Designing a minibinder against the chaperone NapD

A tyrosine on one strand of NapD, a chaperone from Xanthomonadaceae, was the landmark of this binding site, with side chains from two binder helices gathered around it. The rest of the site was mostly a surface of strands, mixing valines, a leucine, a methionine and a tryptophan with several glutamates, and bordered by a short helix.

The target sequence was: MSDPRPEWHVASLVVRHRPEARDALAAAVATTDGLELAMQEDTCSVLLQESDGTRGLMASIDVLQAVAGVMAVNLVYHHAEPTSAIDRDLAPADTRTQDTTGATA

The starting binder, 80 residues long, was: SRRRQIEAEFAEAFKEEAREVLAEFLGLSPAEFAEMVRRHDAMMEEREEELIRMSLRDRIKAVIIMAHEVAKAVLKERNQ

Backbone model:
Amino acid sequence: MSDPRPEWHVASLVVRHRPEARDALAAAVATTDGLELAMQEDTCSVLLQESDGTRGLMASIDVLQAVAGVMAVNLVYHHAEPTSAIDRDLAPADTRTQDTTGATA
Amino acid sequence: SRRRQIEAEFAEAFKEEAREVLAEFLGLSPAEFAEMVRRHDAMMEEREEELIRMSLRDRIKAVIIMAHEVAKAVLKERNQ
Repeated sequence: MSDPRPEWHVASLVVRHRPEARDALAAAVATTDGLELAMQEDTCSVLLQESDGTRGLMASIDVLQAVAGVMAVNLVYHHAEPTSAIDRDLAPADTRTQDTTGATA
Repeated sequence: SRRRQIEAEFAEAFKEEAREVLAEFLGLSPAEFAEMVRRHDAMMEEREEELIRMSLRDRIKAVIIMAHEVAKAVLKERNQ
């Protein structure tokens, strides 16, 4: 009766960490599906996380918390929508078709 | 046009929510929040043509990232 509907989840995470954890955190992000490094400072990094559910979000948070020198992982913003509403790459308003079909440099 | 209006309303509501949540997380004053909103809007206007070419997914991510960038800049000016 109840079907899980496909959802797109996006979150922003603020990670506080020791300065020496910067590179390890960046490496963990680079090797974890669904995580992107948005900003990185000496003791604070901002990440984006995408997943198809809260299970993926929690798994990403667990990975980040395991990095040595990470002090806190804060979920700041979390949003979910049906995947069909989000996966439109291009609007069907045919205003750019001429530009893209003639591409030659 | 009605689908474009729905998408625009969604993106606008998303933008407003992201600003509010982030400002609360960072403890911005009302004046700092007003400045964050002004700079966030200006940054999106600067990138308008880039943003309208993105998928809705990528546009939402960019809006969130820019909000973080602006909010941190405003906060650093308080602490500097």

Every structure and every effect on binding described here was a computed prediction, presumably a reasonable guess, and none was measured.

The starting binder met the target with its first and third helices. On helix 1, F10 lay against target H79, E81 and I86, while binder F14, E17 and V21 surrounded the tyrosine, target Y77, and binder F25 reached target N74 and V76. Helix 3 ran across the strands from target W8 to target M39. Each variant was made from the best design so far, called the current lead, and compared with it.

1. The variant carrying L22Q in helix 1 and K61G in helix 3 was predicted to associate far less readily than the starting design. Binder K61 had formed salt bridges with target E36 and E50 and rested against target L48, whereas binder L22 had only grazed target V76. The variant could not be placed reliably on the target. Glycine removed a positive charge and tends to loosen helices, which made K61G the likelier cause, although the two mutations were not separated.

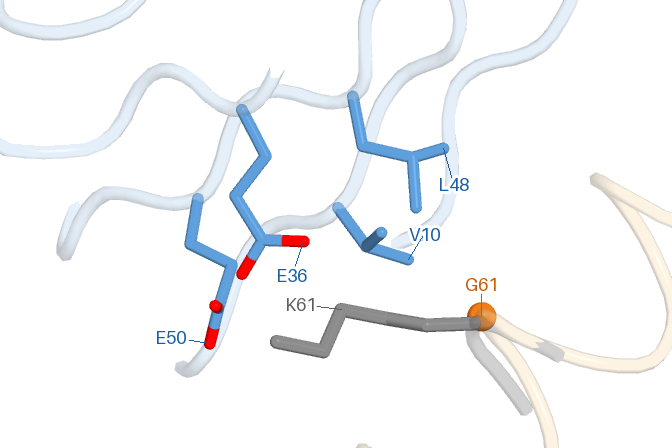
K61G is overlaid on the earlier pose near target V10, E36, L48 and E50, with the old side chain in gray, the new one in orange and target residues in blue. These views use one predicted model apiece and draw its polar contacts as dashes; only those that persist from model to model count as bonds in the text.

2. I65L, in helix 3, weakened predicted binding. The isoleucine had sat against target A38 and L48, but the leucine found no lasting contact, and the binder shifted. The two side chains are equal in size and similarly hydrophobic, so the difference probably lay in shape: isoleucine branches next to the backbone, and leucine one carbon farther out.

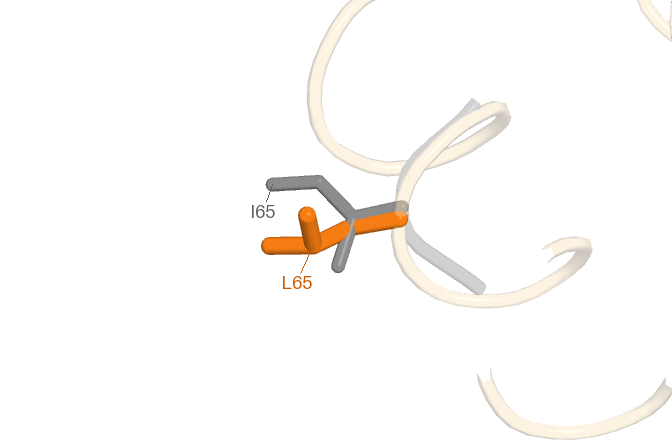
I65L is shown with the old binder superimposed on the new pose, with no target residue near enough to draw.

3. With R53Y in helix 2 and K61R in helix 3 installed, the design was expected to be a far inferior binder. Binder R53 had made no consistent contact, while K61 had paired with target E36 and E50. No dependable binding arrangement emerged, even though arginine preserved the charge at position 61. Its bulkier tip might have fitted poorly, or the tyrosine might have disturbed the binder itself.

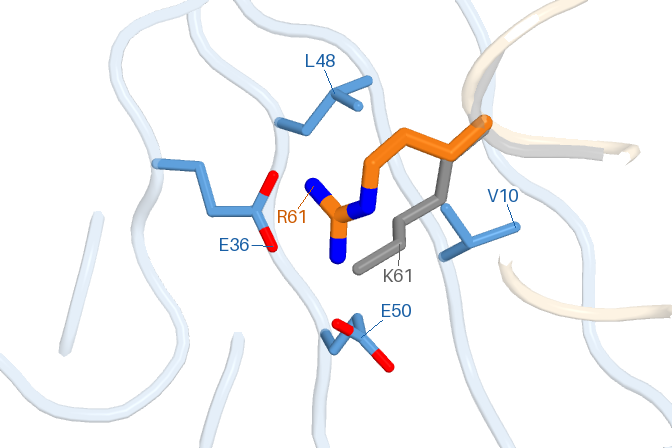
K61R is overlaid on the earlier pose beside target V10, E36, L48 and E50.

4. The variant combining R4W and F25W, both in helix 1, associated far less readily than the current lead in the prediction. Position 4 had no regular partner on the target before or after. At position 25, phenylalanine had lain against target N74 and V76, whereas tryptophan met target R16, E41 and C44, with the binder docked differently. Acquiring new contacts did not amount to an improvement.

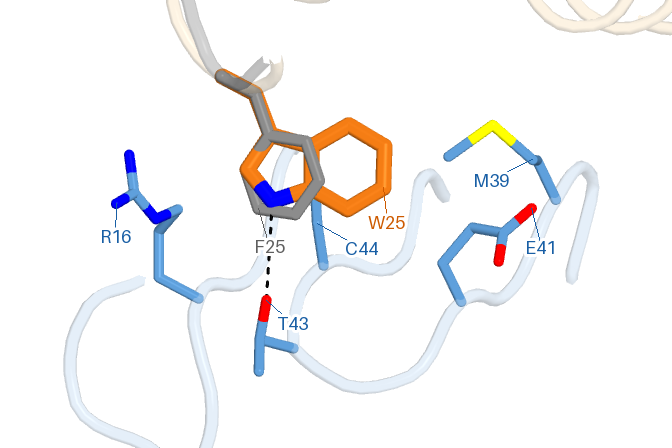
F25W is shown near target R16, M39, E41, T43 and C44, with the old binder superimposed on the new pose.

5. F25W alone greatly weakened computed binding. The tryptophan again left target N74 and V76 for target R16 and C44, and the binder again sat differently. This mutation was therefore sufficient for a large loss without R4W. The fused rings of tryptophan were probably too broad for the space that phenylalanine had occupied.

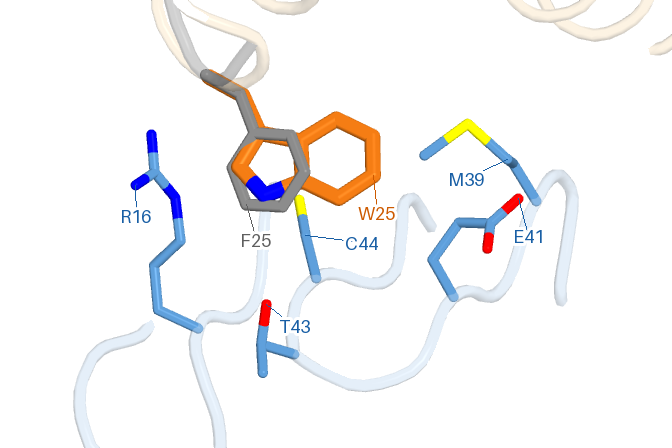
The single mutation F25W appears among target R16, M39, E41, T43 and C44, with the old binder fitted onto the new pose.

6. With R57H near the start of helix 3, the design was modelled as a much poorer binder. Arginine had leaned on target W8 and formed a salt bridge with target D87. Histidine merely brushed target E36 and L48 in a rearranged complex. Being shorter and mostly uncharged at neutral pH, it presumably could not serve an aromatic ring and an acidic neighbour at once, as arginine had.

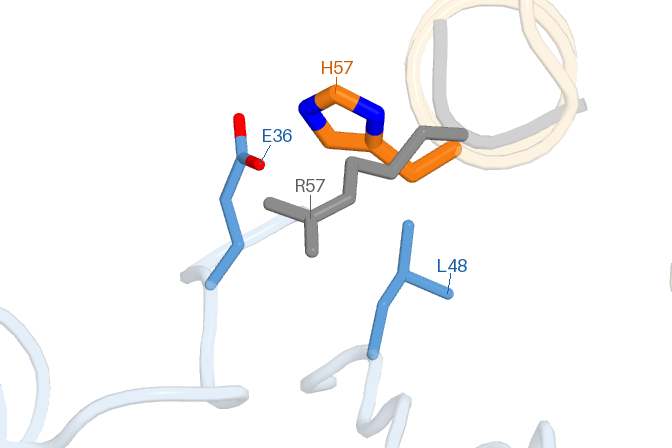
R57H is shown with target E36 and L48, the old binder being superimposed on the new pose.

7. The S55V variant, altered in the loop before helix 3, was predicted to associate far less readily than the current lead. Serine had held no steady contact with the target, yet the valine variant yielded no trustworthy complex, so contacts did not explain the result. One possibility was that serine capped the start of the helix with its hydroxyl, which valine lacks. The starting design remained the current lead.

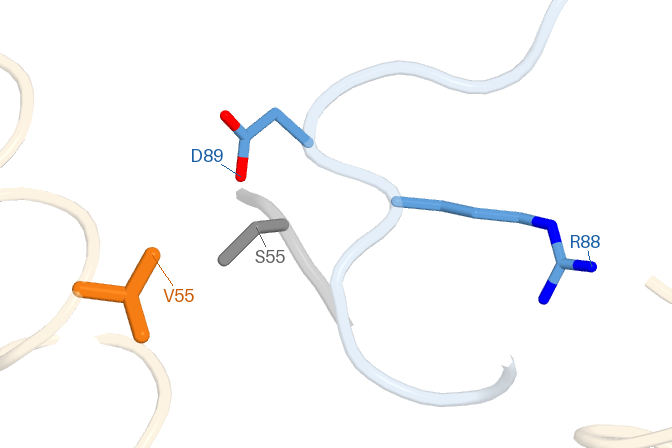
S55V is overlaid on the earlier pose near target R88 and D89.

8. F10K, in helix 1, greatly improved predicted binding. Phenylalanine had pressed against target H79, E81 and I86, while lysine made no persistent contact, so no new interaction accounted for the gain. A flexible, positive side chain may have suited the surroundings of acidic target E81 better than a bulky ring did. This variant became the current lead.

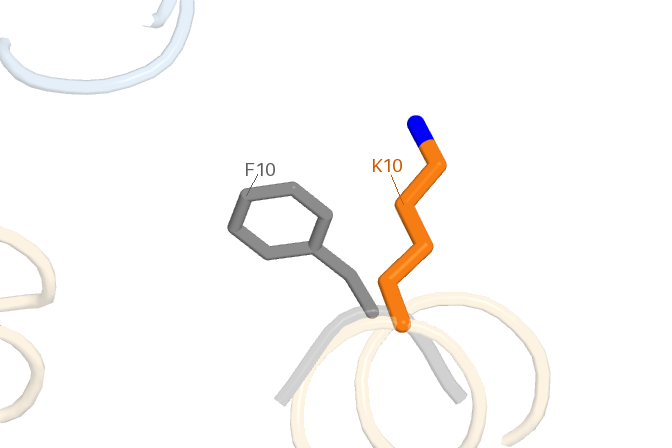
F10K is shown with the old binder fitted onto the new pose, with no target residue close enough to include.

9. With I60V and I64E installed in helix 3, the design was expected to be a far inferior binder. Binder I60 had touched target W8 and H79, and binder I64 had nestled among target V10, L48 and Y77. The variant had no reliable placement. Burying a glutamate among hydrophobic side chains is costly and was the more plausible cause, but shortening residue 60 could also have contributed.

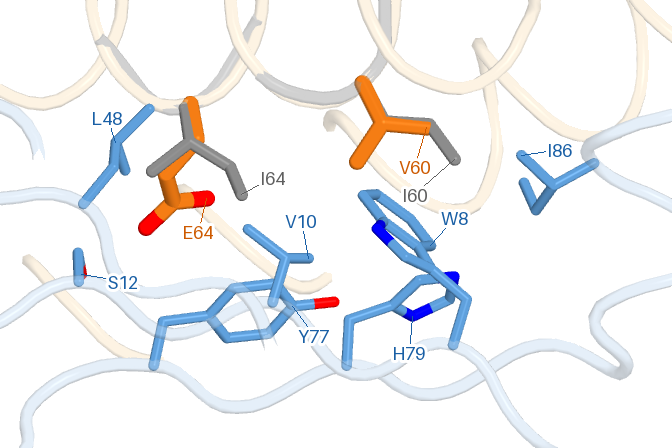
I64E and I60V are overlaid on the earlier pose among target W8, V10, S12, L48, Y77, H79 and I86.

10. The variant with V21A in helix 1 and K72F in helix 3 was computed to associate more readily than the current lead. Alanine kept the contact that valine had made with target Y77. Binder K72 had touched target M39 and formed a salt bridge with target E41, and phenylalanine traded that bridge for a hydrophobic patch of target V14, M39, C44 and V46. Elsewhere, binder L22 settled against target V76, and binder E7 paired with target R88. Covering the patch seemed a likely source of the gain, though the smaller alanine might also have let helix 1 sit closer. Both mutations were carried forward.

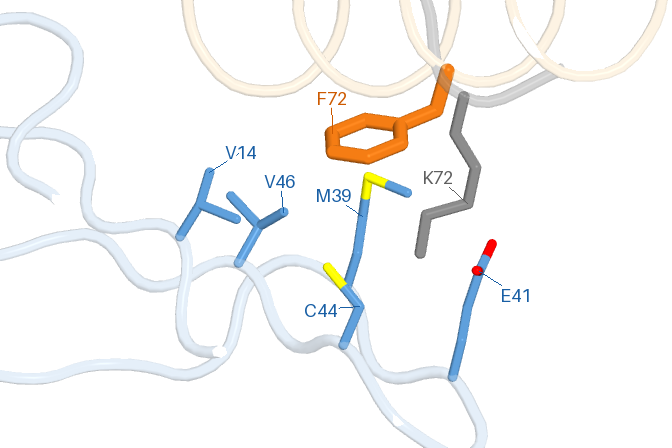
K72F is shown with target V14, M39, E41, C44 and V46.

11. L22G, in helix 1, weakened modelled binding. Leucine had rested on target V76, which glycine scarcely reached. Binder A21 picked up a contact with that valine, but binder E7 parted from target R88, binder L56 from target A85, and binder H68 from target V46. The loss probably reflected both the missing hydrophobic side chain and a more flexible helix, and the leucine was retained.

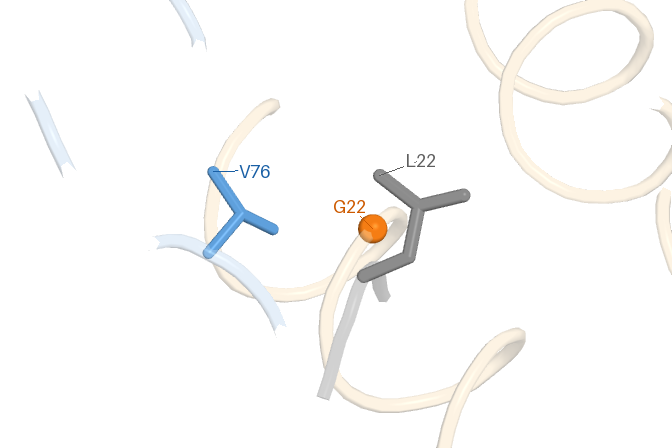
L22G is shown beside target V76.

12. With A31E in helix 2 and K61R in helix 3, the design was predicted to be an inferior binder. Neither residue at position 31 engaged the target consistently. Arginine at 61 kept the salt bridges to target E36 and E50 and the contact with target L48, but lacked the contact that lysine made with target W8 in the current lead. Target R88 lost both its bridge to binder E7 and its potentially repulsive closeness to binder R3. Both variants containing K61R had now fared poorly, suggesting that lysine fitted better, although each carried a second mutation.

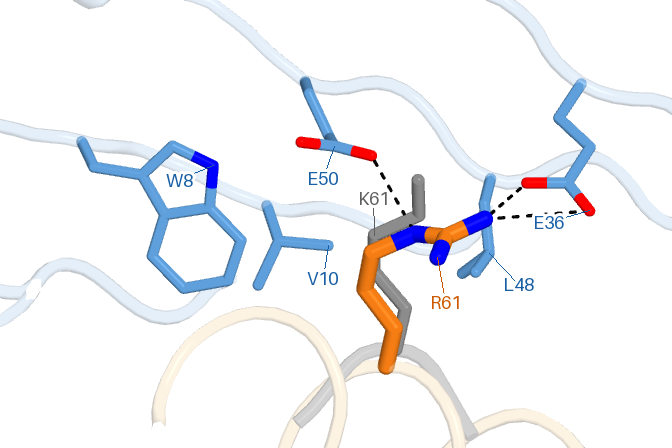
K61R is shown among target W8, V10, E36, L48 and E50.

13. The variant pairing I52S in helix 2 with H68F in helix 3 was expected to associate less readily than the current lead. The backbone hydrogen bond between binder residue 52 and target A91 disappeared. Binder H68 had hydrogen-bonded to target S12 and touched target V46, whereas phenylalanine spread over target S12, V14, V46 and V76 without that bond. Binder F72 moved from target V14 toward target E41, binder L22 left target V76, and binder E7 left target R88. The new ring may have crowded its neighbours, but either lost hydrogen bond could also have mattered. Neither mutation was kept.

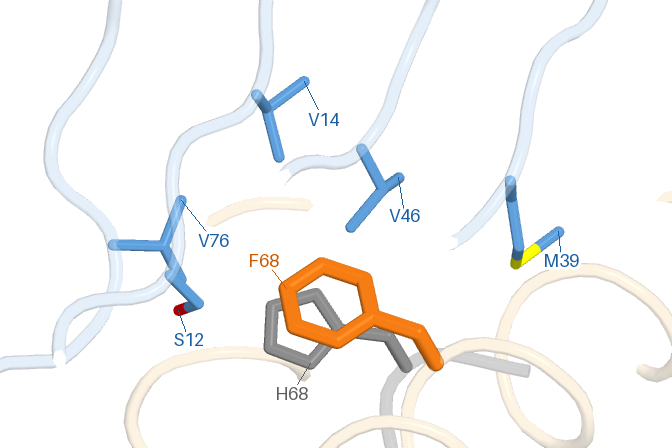
H68F is shown with target S12, V14, M39, V46 and V76.

14. F14V, in helix 1, improved predicted binding. Valine still lay against target Y77 and H79, although a backbone hydrogen bond to that tyrosine was lost. Binder K10 now reached target E81 and binder A21 reached target V76, suggesting that the smaller side chain let the helix seat more comfortably. Binder L56 left target A85, and the bridge from binder E7 to target R88 broke, so neither contact appeared essential. This variant became the current lead.

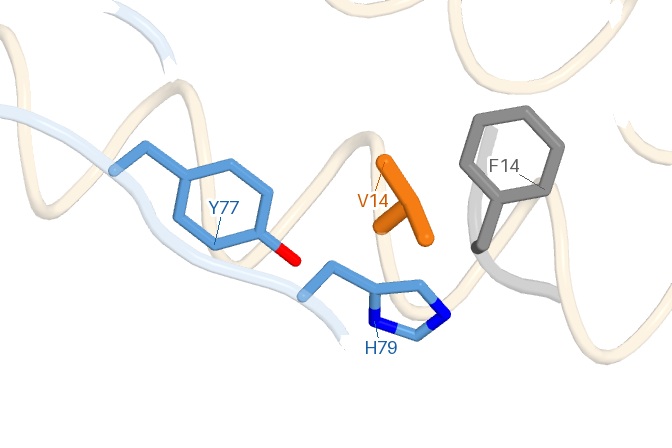
F14V is shown beside target Y77 and H79.

15. With I65T installed in helix 3, the design was modelled as a roughly equivalent binder. Threonine only skimmed target A38 and L48, where isoleucine had made firmer contact. Binder L56 regained target A85, and binder R3 moved away from the like charge of target R88. Threonine shares the early branching of isoleucine, which might explain why it was tolerated when leucine was not, though the two were tried in different leads. The current lead kept its isoleucine.

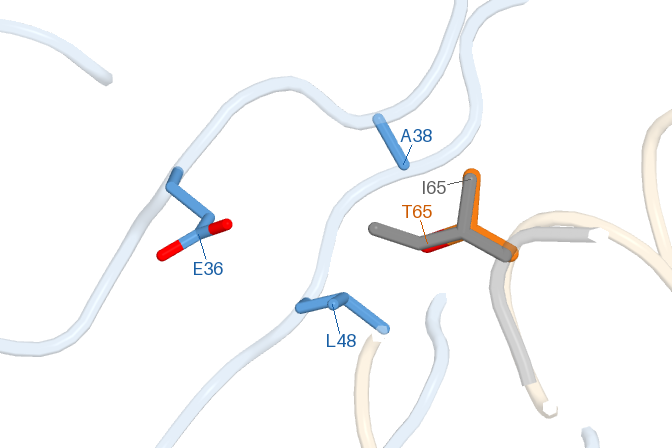
I65T is shown with target E36, A38 and L48.

16. The F25Y variant, altered in helix 1, was predicted to associate about as readily as the current lead. Tyrosine preserved the ring's contacts with target V14, N74 and V76 and added hydrogen bonds to target R16 and N74. Those bonds perhaps only repaid the cost of taking polar groups out of water. Together with F25W, this suggested that the position suited a single aromatic ring. The mutation was not carried forward.

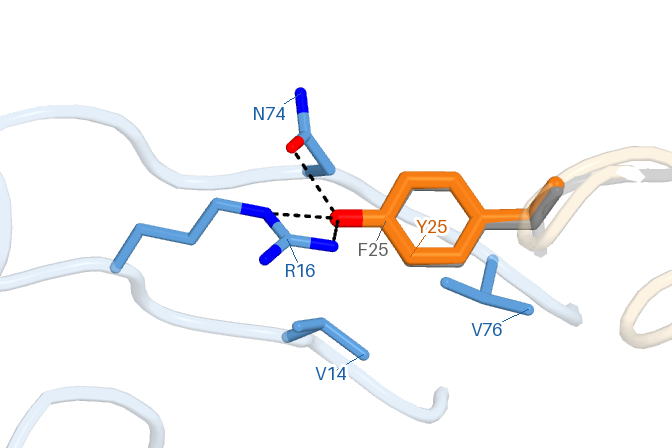
F25Y is shown among target V14, R16, N74 and V76.

The best design overall was variant 14, which carried F10K, F14V, V21A and K72F. It was predicted to bind far better than the starting design, and its interface was modelled with confidence.

Its sequence was: SRRRQIEAEKAEAVKEEAREALAEFLGLSPAEFAEMVRRHDAMMEEREEELIRMSLRDRIKAVIIMAHEVAFAVLKERNQ

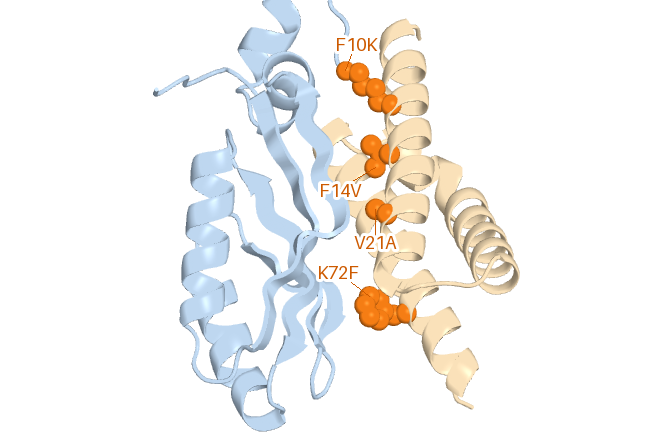
The whole final complex is shown with the target in pale blue, the binder in pale orange and the side chains that differ from the start as orange spheres.

On binder helix 1, the predictions favored compact side chains around target Y77: valine at 14 and alanines at 18 and 21, with E17 supplying a hydrogen bond. They favored lysine over phenylalanine at 10, where it ultimately formed a salt bridge with target E81. Leucine at 22 and phenylalanine or tyrosine at 25 covered target V76.

On binder helix 3, they favored the long, positive R57 and K61 beside target W8 and the acidic patch of target E36 and E50. The middle of the interface rested on hydrophobic binder I60 and I64, with isoleucine or threonine at 65. Binder H68 supplied a hydrogen bond to target S12, and binder F72, introduced together with A21, covered the hydrophobic patch around target M39.

The predictions disfavored glycine at binder position 22, tryptophan at 25, valine in place of the loop serine at 55, histidine at 57 and leucine at 65. On the less certain evidence of paired mutations, they also argued against replacing binder K61, burying a charge at 64, or exchanging the histidine at 68 for a nonpolar ring.